# Substitutions in a minibinder against a Bacillota single-stranded DNA-binding protein

The target, a single-stranded DNA-binding protein from Bacillota: MNKVMLIGRICNDLKKKYIGDSTVVQVSLAVQRRFKNSKNEYDTDFVQCELWGHNADFLEKNFSKGDMVAFEGAIRNNNYEKDGVKHYSNKIVVESVYFTGSTLMKKKQ

The starting binder, 63 residues long: DENRPASPEELIRLQAEIFAALRARKRNGGSPRLSPERDRAFEEFARTGTRAASRRLLRLLRQ

Computed backbone of the complex, before any changes:
């Protein structure tokens, strides 16, 4: 079982890229932790999400930076090598996108 | 008290209920994309994680 559920705000401008016949959109999703840290502050996790094909098209068409969105997806490897050093990382591959009710009028410009 | 932050275990259950409601709305022809009331309810739930915020959000999602 590999299932992730996220509710958060889009942190970046949504730019659709083409890889062969497929489309992809990359999203940094701001997810606030619900528990205060030792400094009595709420931390934010910036979750790296990736949408492909229909989901990428749908998100780019219907959402903007600052919108709240709900994602369901799965954790996937996002490993890379830079300057001979291996970096082990993860990303969320989004399988379903849900509207939350964010007002697009505040983002219309 | 329903106005206190929920325990981690309760939050997992509440989040599962919210996503079940989101899935049901999508199956039933979707939902209005613009809803200031629903946007505020999502923000309140995401910020507070209380049972009260969850119940308000679920009520709006099940309309």
């Amino acid at each position: 079982m590999n299932k992730v559920m996220l509710i958060g705000r889009i942190c970046n401008d949504l730019k659709k890229k083409y890889i062969g016949d497929s489309t992809v959109v990359q999203v940094s999703l701001a997810v606030q932790r619900r528990f205060k840290n030792s400094k009595n502050e709420y931390d934010t996790d910036f979750v790296q999400c990736e949408l492909w094909g229909h989901n990428a098209d749908f998100l780019e068409k219907n959402f903007s930076k600052g919108d709240m969105v709900a994602f369901e997806g799965a954790i996937r490897n996002n490993n890379y090598e830079k300057d001979g050093v291996k970096h082990y990382s993860n990303k969320i591959v989004v399988e379903s996108v849900y509207f939350t009710g964010s007002t697009l009028m505040k983002k219309k410009q | 008290d329903e106005n206190r932050p929920a325990s981690p275990e309760e939050l997992i259950r509440l989040q599962a209920e919210i996503f079940a409601a989101l899935r049901a709305r999508k199956r039933n022809g979707g939902s209005p994309r613009l809803s200031p009331e629903r946007d505020r309810a999502f923000e309140e739930f995401a910020r507070t994680g209380t049972r009260a915020a969850s119940r308000r959000l679920l009520r709006l999602l099940r309309q």

The site centred on target strands carrying M5, I7, M68, A70 and Y98, along with the charged R9 and E72. Target loops supplied R34, F35 and the stretch from F99 to T103. The binder met this surface with its first two helices and the loop between them.

No binder here was made or tested; all structures and binding effects are computed predictions. Each step made substitutions in the parent, meaning the best design up to that point.

## Step 1: L22D+S35I

With the parent as the baseline, L22D+S35I sharply lowered predicted affinity. Binder L22, in helix 1, had packed on target Y98, while loop residue S35 had made a backbone hydrogen bond with target G101. The variant could not be placed reliably. A carboxylate is a poor substitute for leucine against an aromatic ring, but either change could have been responsible.

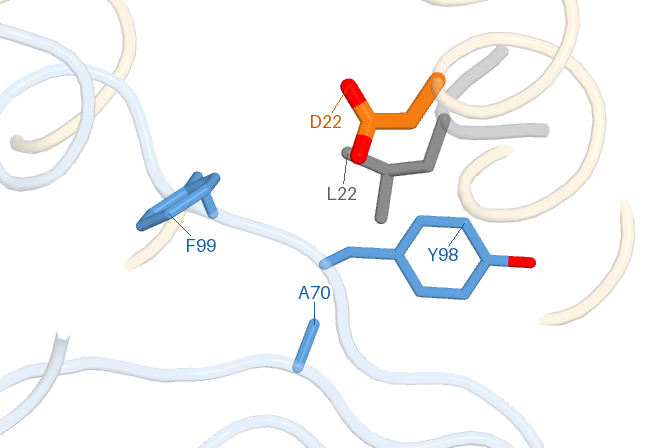
L22D near target A70, Y98 and F99, with the old side chain gray, the new one orange and target residues blue. In every panel, a dashed line is a polar contact in that particular model; the text follows the consensus of the predictions, so the two can differ.

## Step 2: Q15L+F42L

With Q15L+F42L in place, predicted binding was weaker than the parent's. Binder Q15 had no stable contact, and leucine there only grazed target M5. In helix 2, F42 had covered target I7, M68 and T100; leucine reached just the first two. The binder also lost hydrogen bonds to the target's T100 and G101 backbone, suggesting that the smaller side chain may have loosened its hold on that loop.

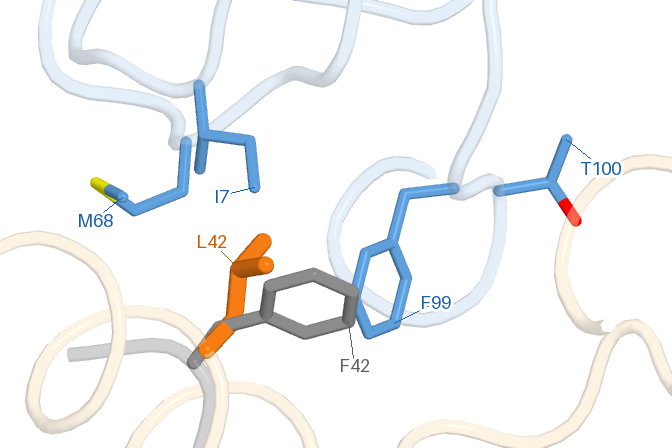
F42L beside target I7, M68, F99 and T100.

## Step 3: R33M+G49L

Relative to the parent, modelled binding deteriorated severely with R33M+G49L, and no dependable pose emerged. Binder R33, in the loop, had hydrogen-bonded to target N62 and packed on F99. Methionine keeps a long chain but cannot donate that bond. Binder G49 had only brushed target R34, though replacing a loop glycine can strain the backbone, so both substitutions were suspects.

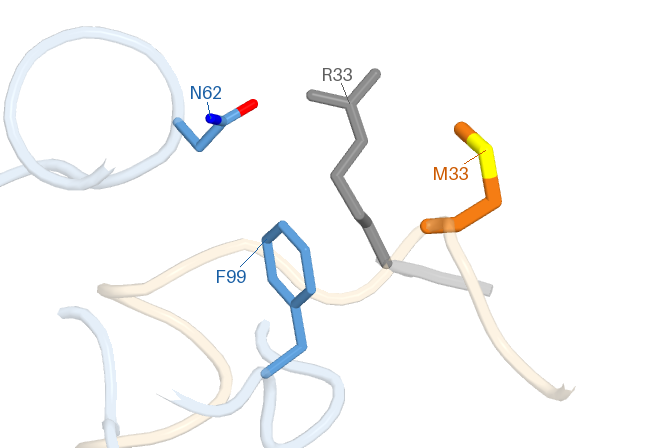
R33M near target N62 and F99, with the variant laid onto the parent's pose.

## Step 4: L22I

For L22I, binding was expected to be weaker than the parent's. Leucine had rested on target Y98, whereas the isoleucine variant had no trustworthy pose. The two are equally large and similarly hydrophobic, so shape probably mattered: isoleucine branches closer to the backbone, which changes both its reach and its fit in a helix.

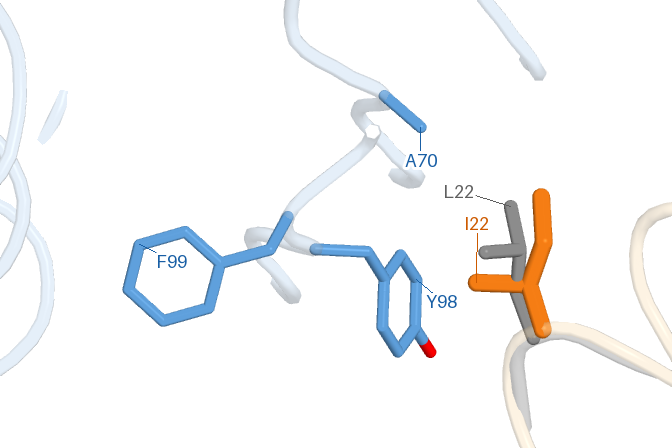
L22I beside target A70, Y98 and F99.

## Step 5: L11F+S35D

L11F+S35D seemed to enhance predicted affinity, and the variant became the parent. Binder F11, in helix 1, packed on target R34 as leucine had, and D35 kept the backbone bond with target G101. Near the binder's N-terminus, P5 now packed on target F35 and A6 made a backbone hydrogen bond to target R34, although F42 lost target M68. These additions may explain the gain, but neither substitution can be credited alone.

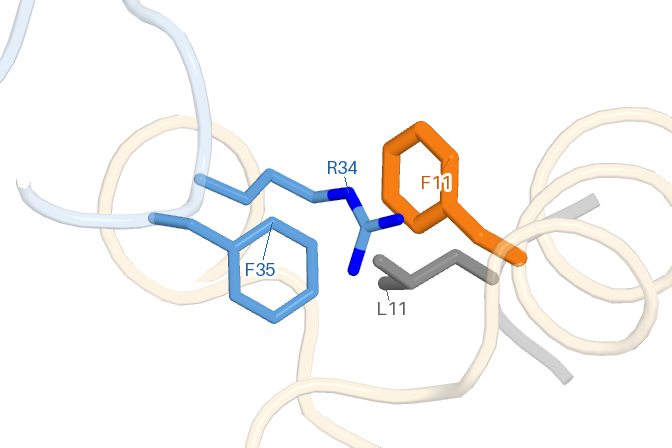
L11F beside target R34 and F35.

## Step 6: K26N+F42W

Against the new parent, K26N+F42W greatly reduced predicted affinity and left the pose unresolved. Binder K26, in helix 1, had packed on target Y98 and hydrogen-bonded to the V97 backbone; F42 had packed on target I7 and T100. Asparagine might have been too short for the first role, or tryptophan too bulky for the second.

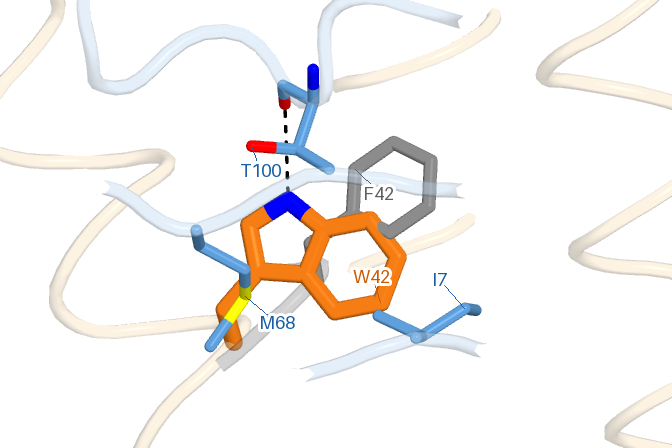
F42W beside target I7, M68 and T100.

## Step 7: F11L+R38L

With F11L+R38L in place, computed binding was stronger, and this variant replaced the parent. The restored binder L11 still packed on target R34, while the N-terminal contacts from step 5 disappeared. In helix 2, L38 gave up arginine's hydrogen bond to the target T100 backbone but kept the packing, plausibly a good match for threonine's methyl group. Binder R33 gained a backbone bond with target T103. The two substitutions' contributions were not separated.

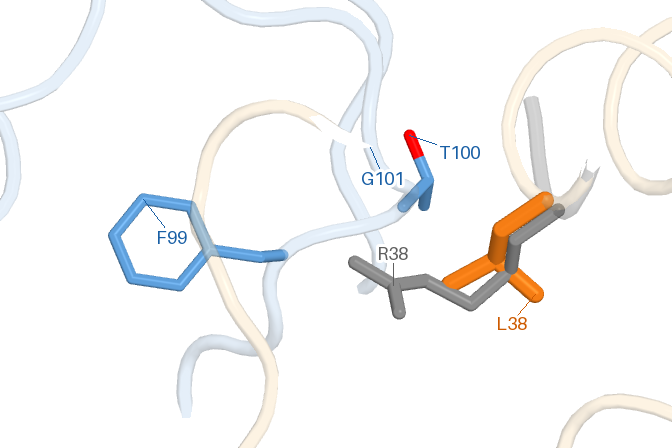
R38L beside target F99, T100 and G101.

## Step 8: R23V+L38K

Predicted binding fell far below the parent's with R23V+L38K, which gave no credible pose. Binder R23, in helix 1, had formed a salt bridge with target E72 and packed on Y98, despite lying near the like-charged K3. Valine cannot form that bridge. Lysine at binder position 38 also put a charge back beside target T100, though the starting arginine had been accommodated there, making the lost bridge the likelier cause.

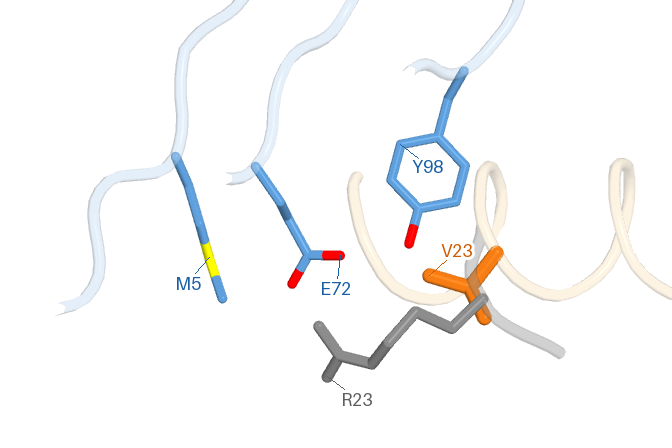
R23V beside target M5, E72 and Y98.

## Step 9: E43D

For E43D, expected binding was on par with the parent's, so the parent stayed. The shorter acid in helix 2 preserved the salt bridge with target R9. Binder F42 regained target M68 and binder R47 made a backbone hydrogen bond to target Q32, with no net benefit. Either acid apparently served here.

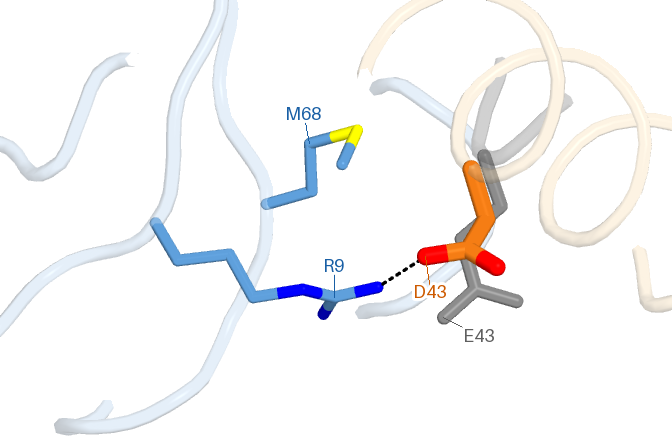
E43D beside target R9 and M68.

## Step 10: L22K+A46V

L22K+A46V seemed to diminish predicted affinity drastically, with no reliable placement on the target. Lysine brought a charge to the position where binder L22 had packed on target Y98. Valine enlarged binder A46, in helix 2, which had only skimmed target Q32, R34 and M68. This step alone could not separate the two effects.

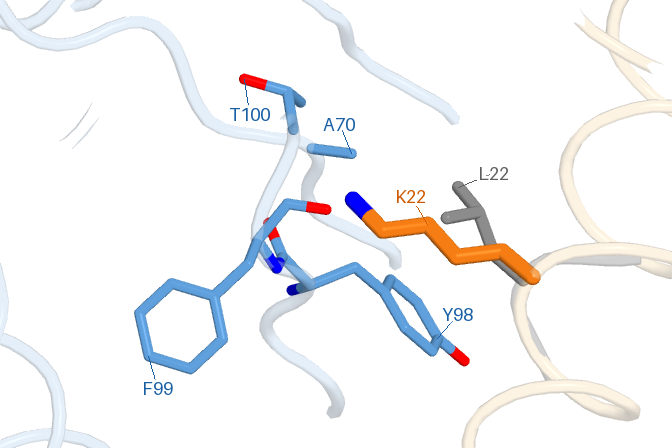
L22K near target A70, Y98, F99 and T100, with the variant laid onto the parent's pose.

## Step 11: F19L+P36K

Compared with the parent, F19L+P36K lowered modelled affinity steeply. Binder F19, in helix 1, had spread across target M5, I7, A70, F71, E72 and Y98; leucine retained only M5. Binder K36 lost proline's faint touch on target G101. A hydrogen bond that the parent's Q15 made to the target M5 backbone also vanished, as did binder R33's contacts with target F99 and T103. Removing the broad aromatic ring was probably the main cost.

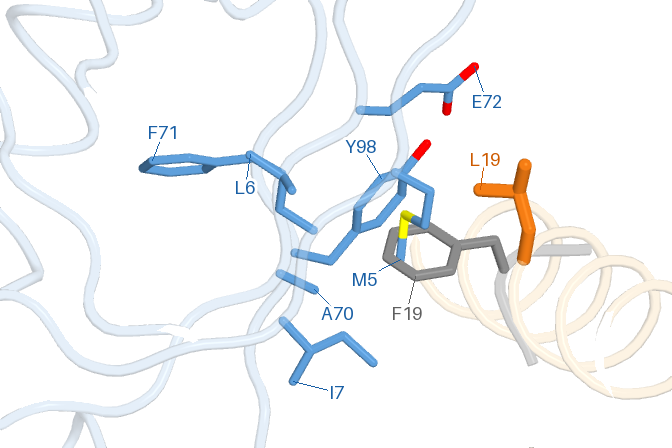
F19L among target M5, I7, A70, F71, E72 and Y98.

## Step 12: D35F+T48R

With D35F+T48R in place, predicted binding was weaker than the parent's. Phenylalanine at binder position 35 kept the backbone bond with target G101, and R48, at the end of helix 2, merely grazed target R34 as threonine had. The contacts did not explain the decline.

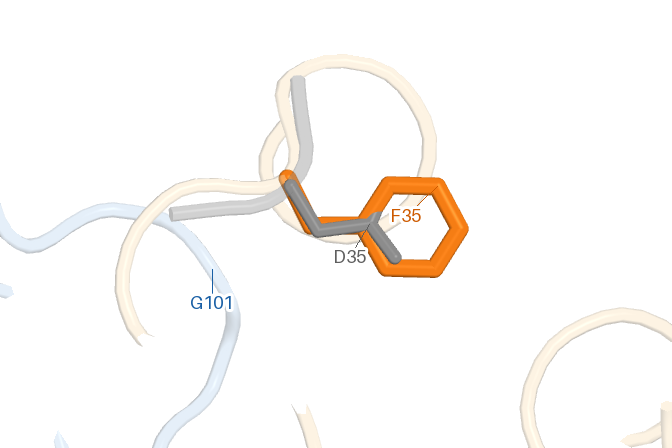
D35F beside target G101.

## Step 13: D35T+R51E

Relative to the parent, computed binding worsened greatly with D35T+R51E. Binder T35 lost the backbone bond with target G101, and the nearby R33 lost target F99 and T103, while P32 settled on F99 instead. This suggested a shifted binder loop. Position 51, in helix 3, made no lasting target contact before or after, but its charge reversal could have acted indirectly.

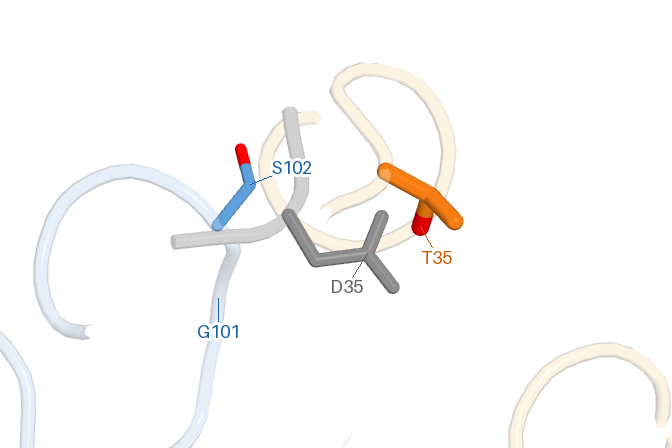
D35T beside target G101 and S102.

## Step 14: D39S

For D39S, binding was expected to match the parent's, and the substitution was not kept. Binder D39, in helix 2, had formed a salt bridge with target R9 in the starting design. In this parent it instead made a backbone bond with target T100, while packing on G101 and S102. Serine preserved those contacts, suggesting that the charge was dispensable.

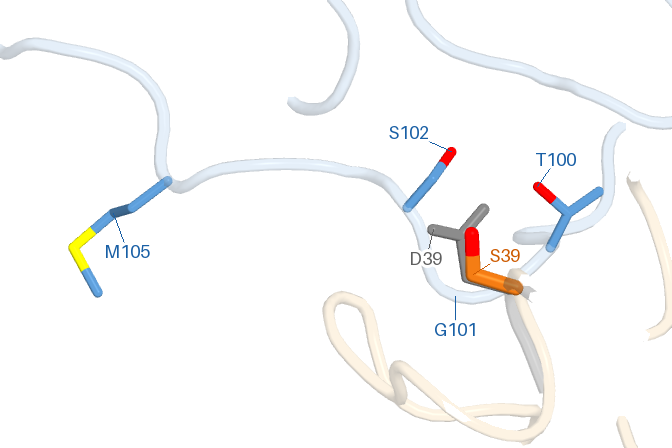
D39S beside target T100, G101, S102 and M105.

## Step 15: K26E+D39Q

K26E+D39Q seemed to leave predicted affinity intact, and the parent again stayed. Binder E26 still packed on target Y98 but lost lysine's hydrogen bond to the V97 backbone. Binder Q39 kept aspartate's contacts. Elsewhere, binder R23 moved away from target K3 and Y98, and R33 packed on target N62. The bond to V97 appeared expendable, at least in this combination.

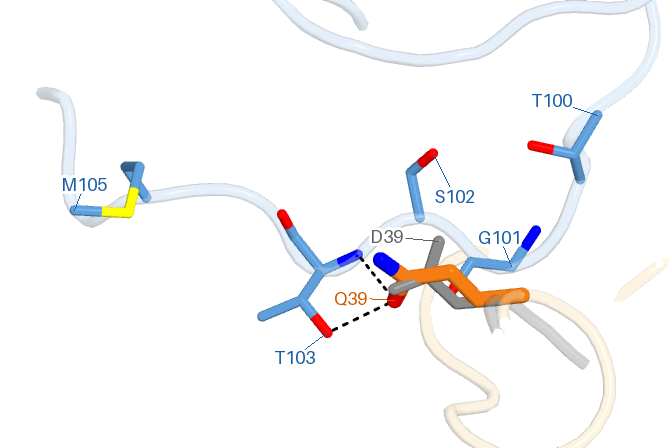
D39Q beside target T100, G101, S102 and T103.

## Step 16: F42S+F45L

Taking the parent as the baseline, F42S+F45L caused a large drop in predicted affinity. Both helix 2 phenylalanines had packed on target I7, with F42 also covering T100 and F45 covering R34. Binder S42 offered a hydrogen bond to the target T100 backbone, and L45 hardly reached I7. The new polar contact apparently could not make up for the lost hydrophobic packing.

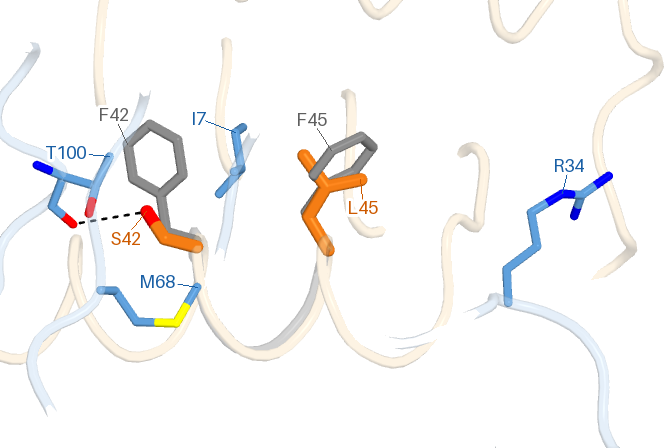
F42S and F45L near target I7, R34, M68 and T100.

## Step 17: P36A+D39E

With P36A+D39E in place, modelled binding was weaker than the parent's. Binder A36 lost proline's light contact with target G101. Binder E39 packed on target G101 and S102 but lacked the backbone bond with T100. Since position 39 had tolerated serine and glutamine, losing proline's rigidity at the start of helix 2 was one possible cause, though glutamate was not cleared.

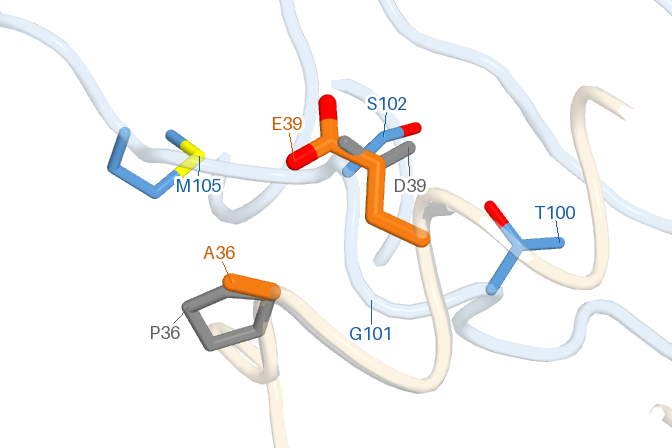
D39E and P36A near target T100, G101, S102 and M105.

## Step 18: A46V

Relative to the parent, predicted binding improved with A46V, which was kept. Alanine had only skimmed target Q32, R34 and M68, whereas valine packed on target I7 and M68. Its two extra methyl groups probably filled spare room on this hydrophobic patch. Step 10 had used the same parent, so this result also pointed to L22K as the source of that loss.

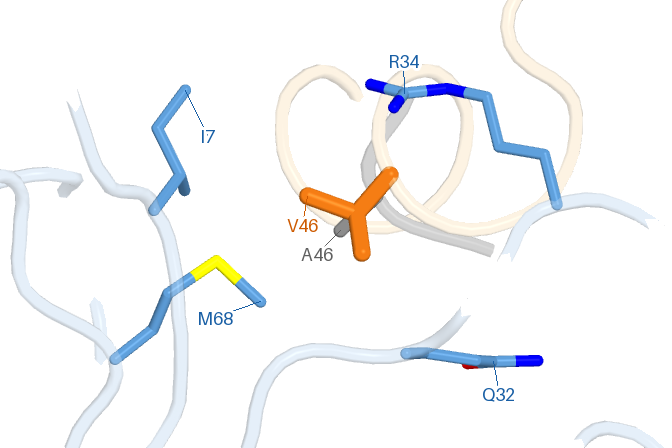
A46V beside target I7, Q32, R34 and M68.

## The final design

The best design overall came from step 18: DENRPASPEELIRLQAEIFAALRARKRNGGSPRLDPELDRAFEEFVRTGTRAASRRLLRLLRQ

It differed from the start by S35D+R38L+A46V, position 11 having returned to leucine. It was predicted to bind far better than the starting binder, with a confidently modelled interface.

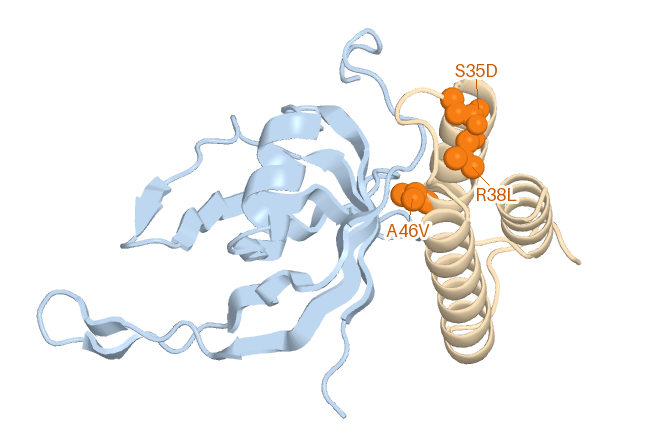
The whole final complex, with the target pale blue, the binder pale orange and side chains that differ from the start as orange spheres.

## What this target wants from a binder

The predictions favored hydrophobic cover for the target's strands. That meant phenylalanine at binder position 19 across target M5, I7, A70 and Y98, leucine at 22 on target Y98, and phenylalanines at 42 and 45 with valine at 46 around target I7, M68 and R34. Only the preferences at 22 and 46 were shown by single substitutions.

Around this core, they favored binder R23 opposite target E72 and either acid at 43 opposite target R9. Along the target's F99–T103 loop, the best combination was binder R33, D35, P36 and L38, with position 35 holding a backbone bond to target G101. Binder positions 26 and 39 allowed some variation.

The changes to avoid, on these predictions, were shrinking the core aromatics, placing a charge or a β-branched side chain at binder position 22, and removing the salt bridge to target E72 or the backbone bond to target G101.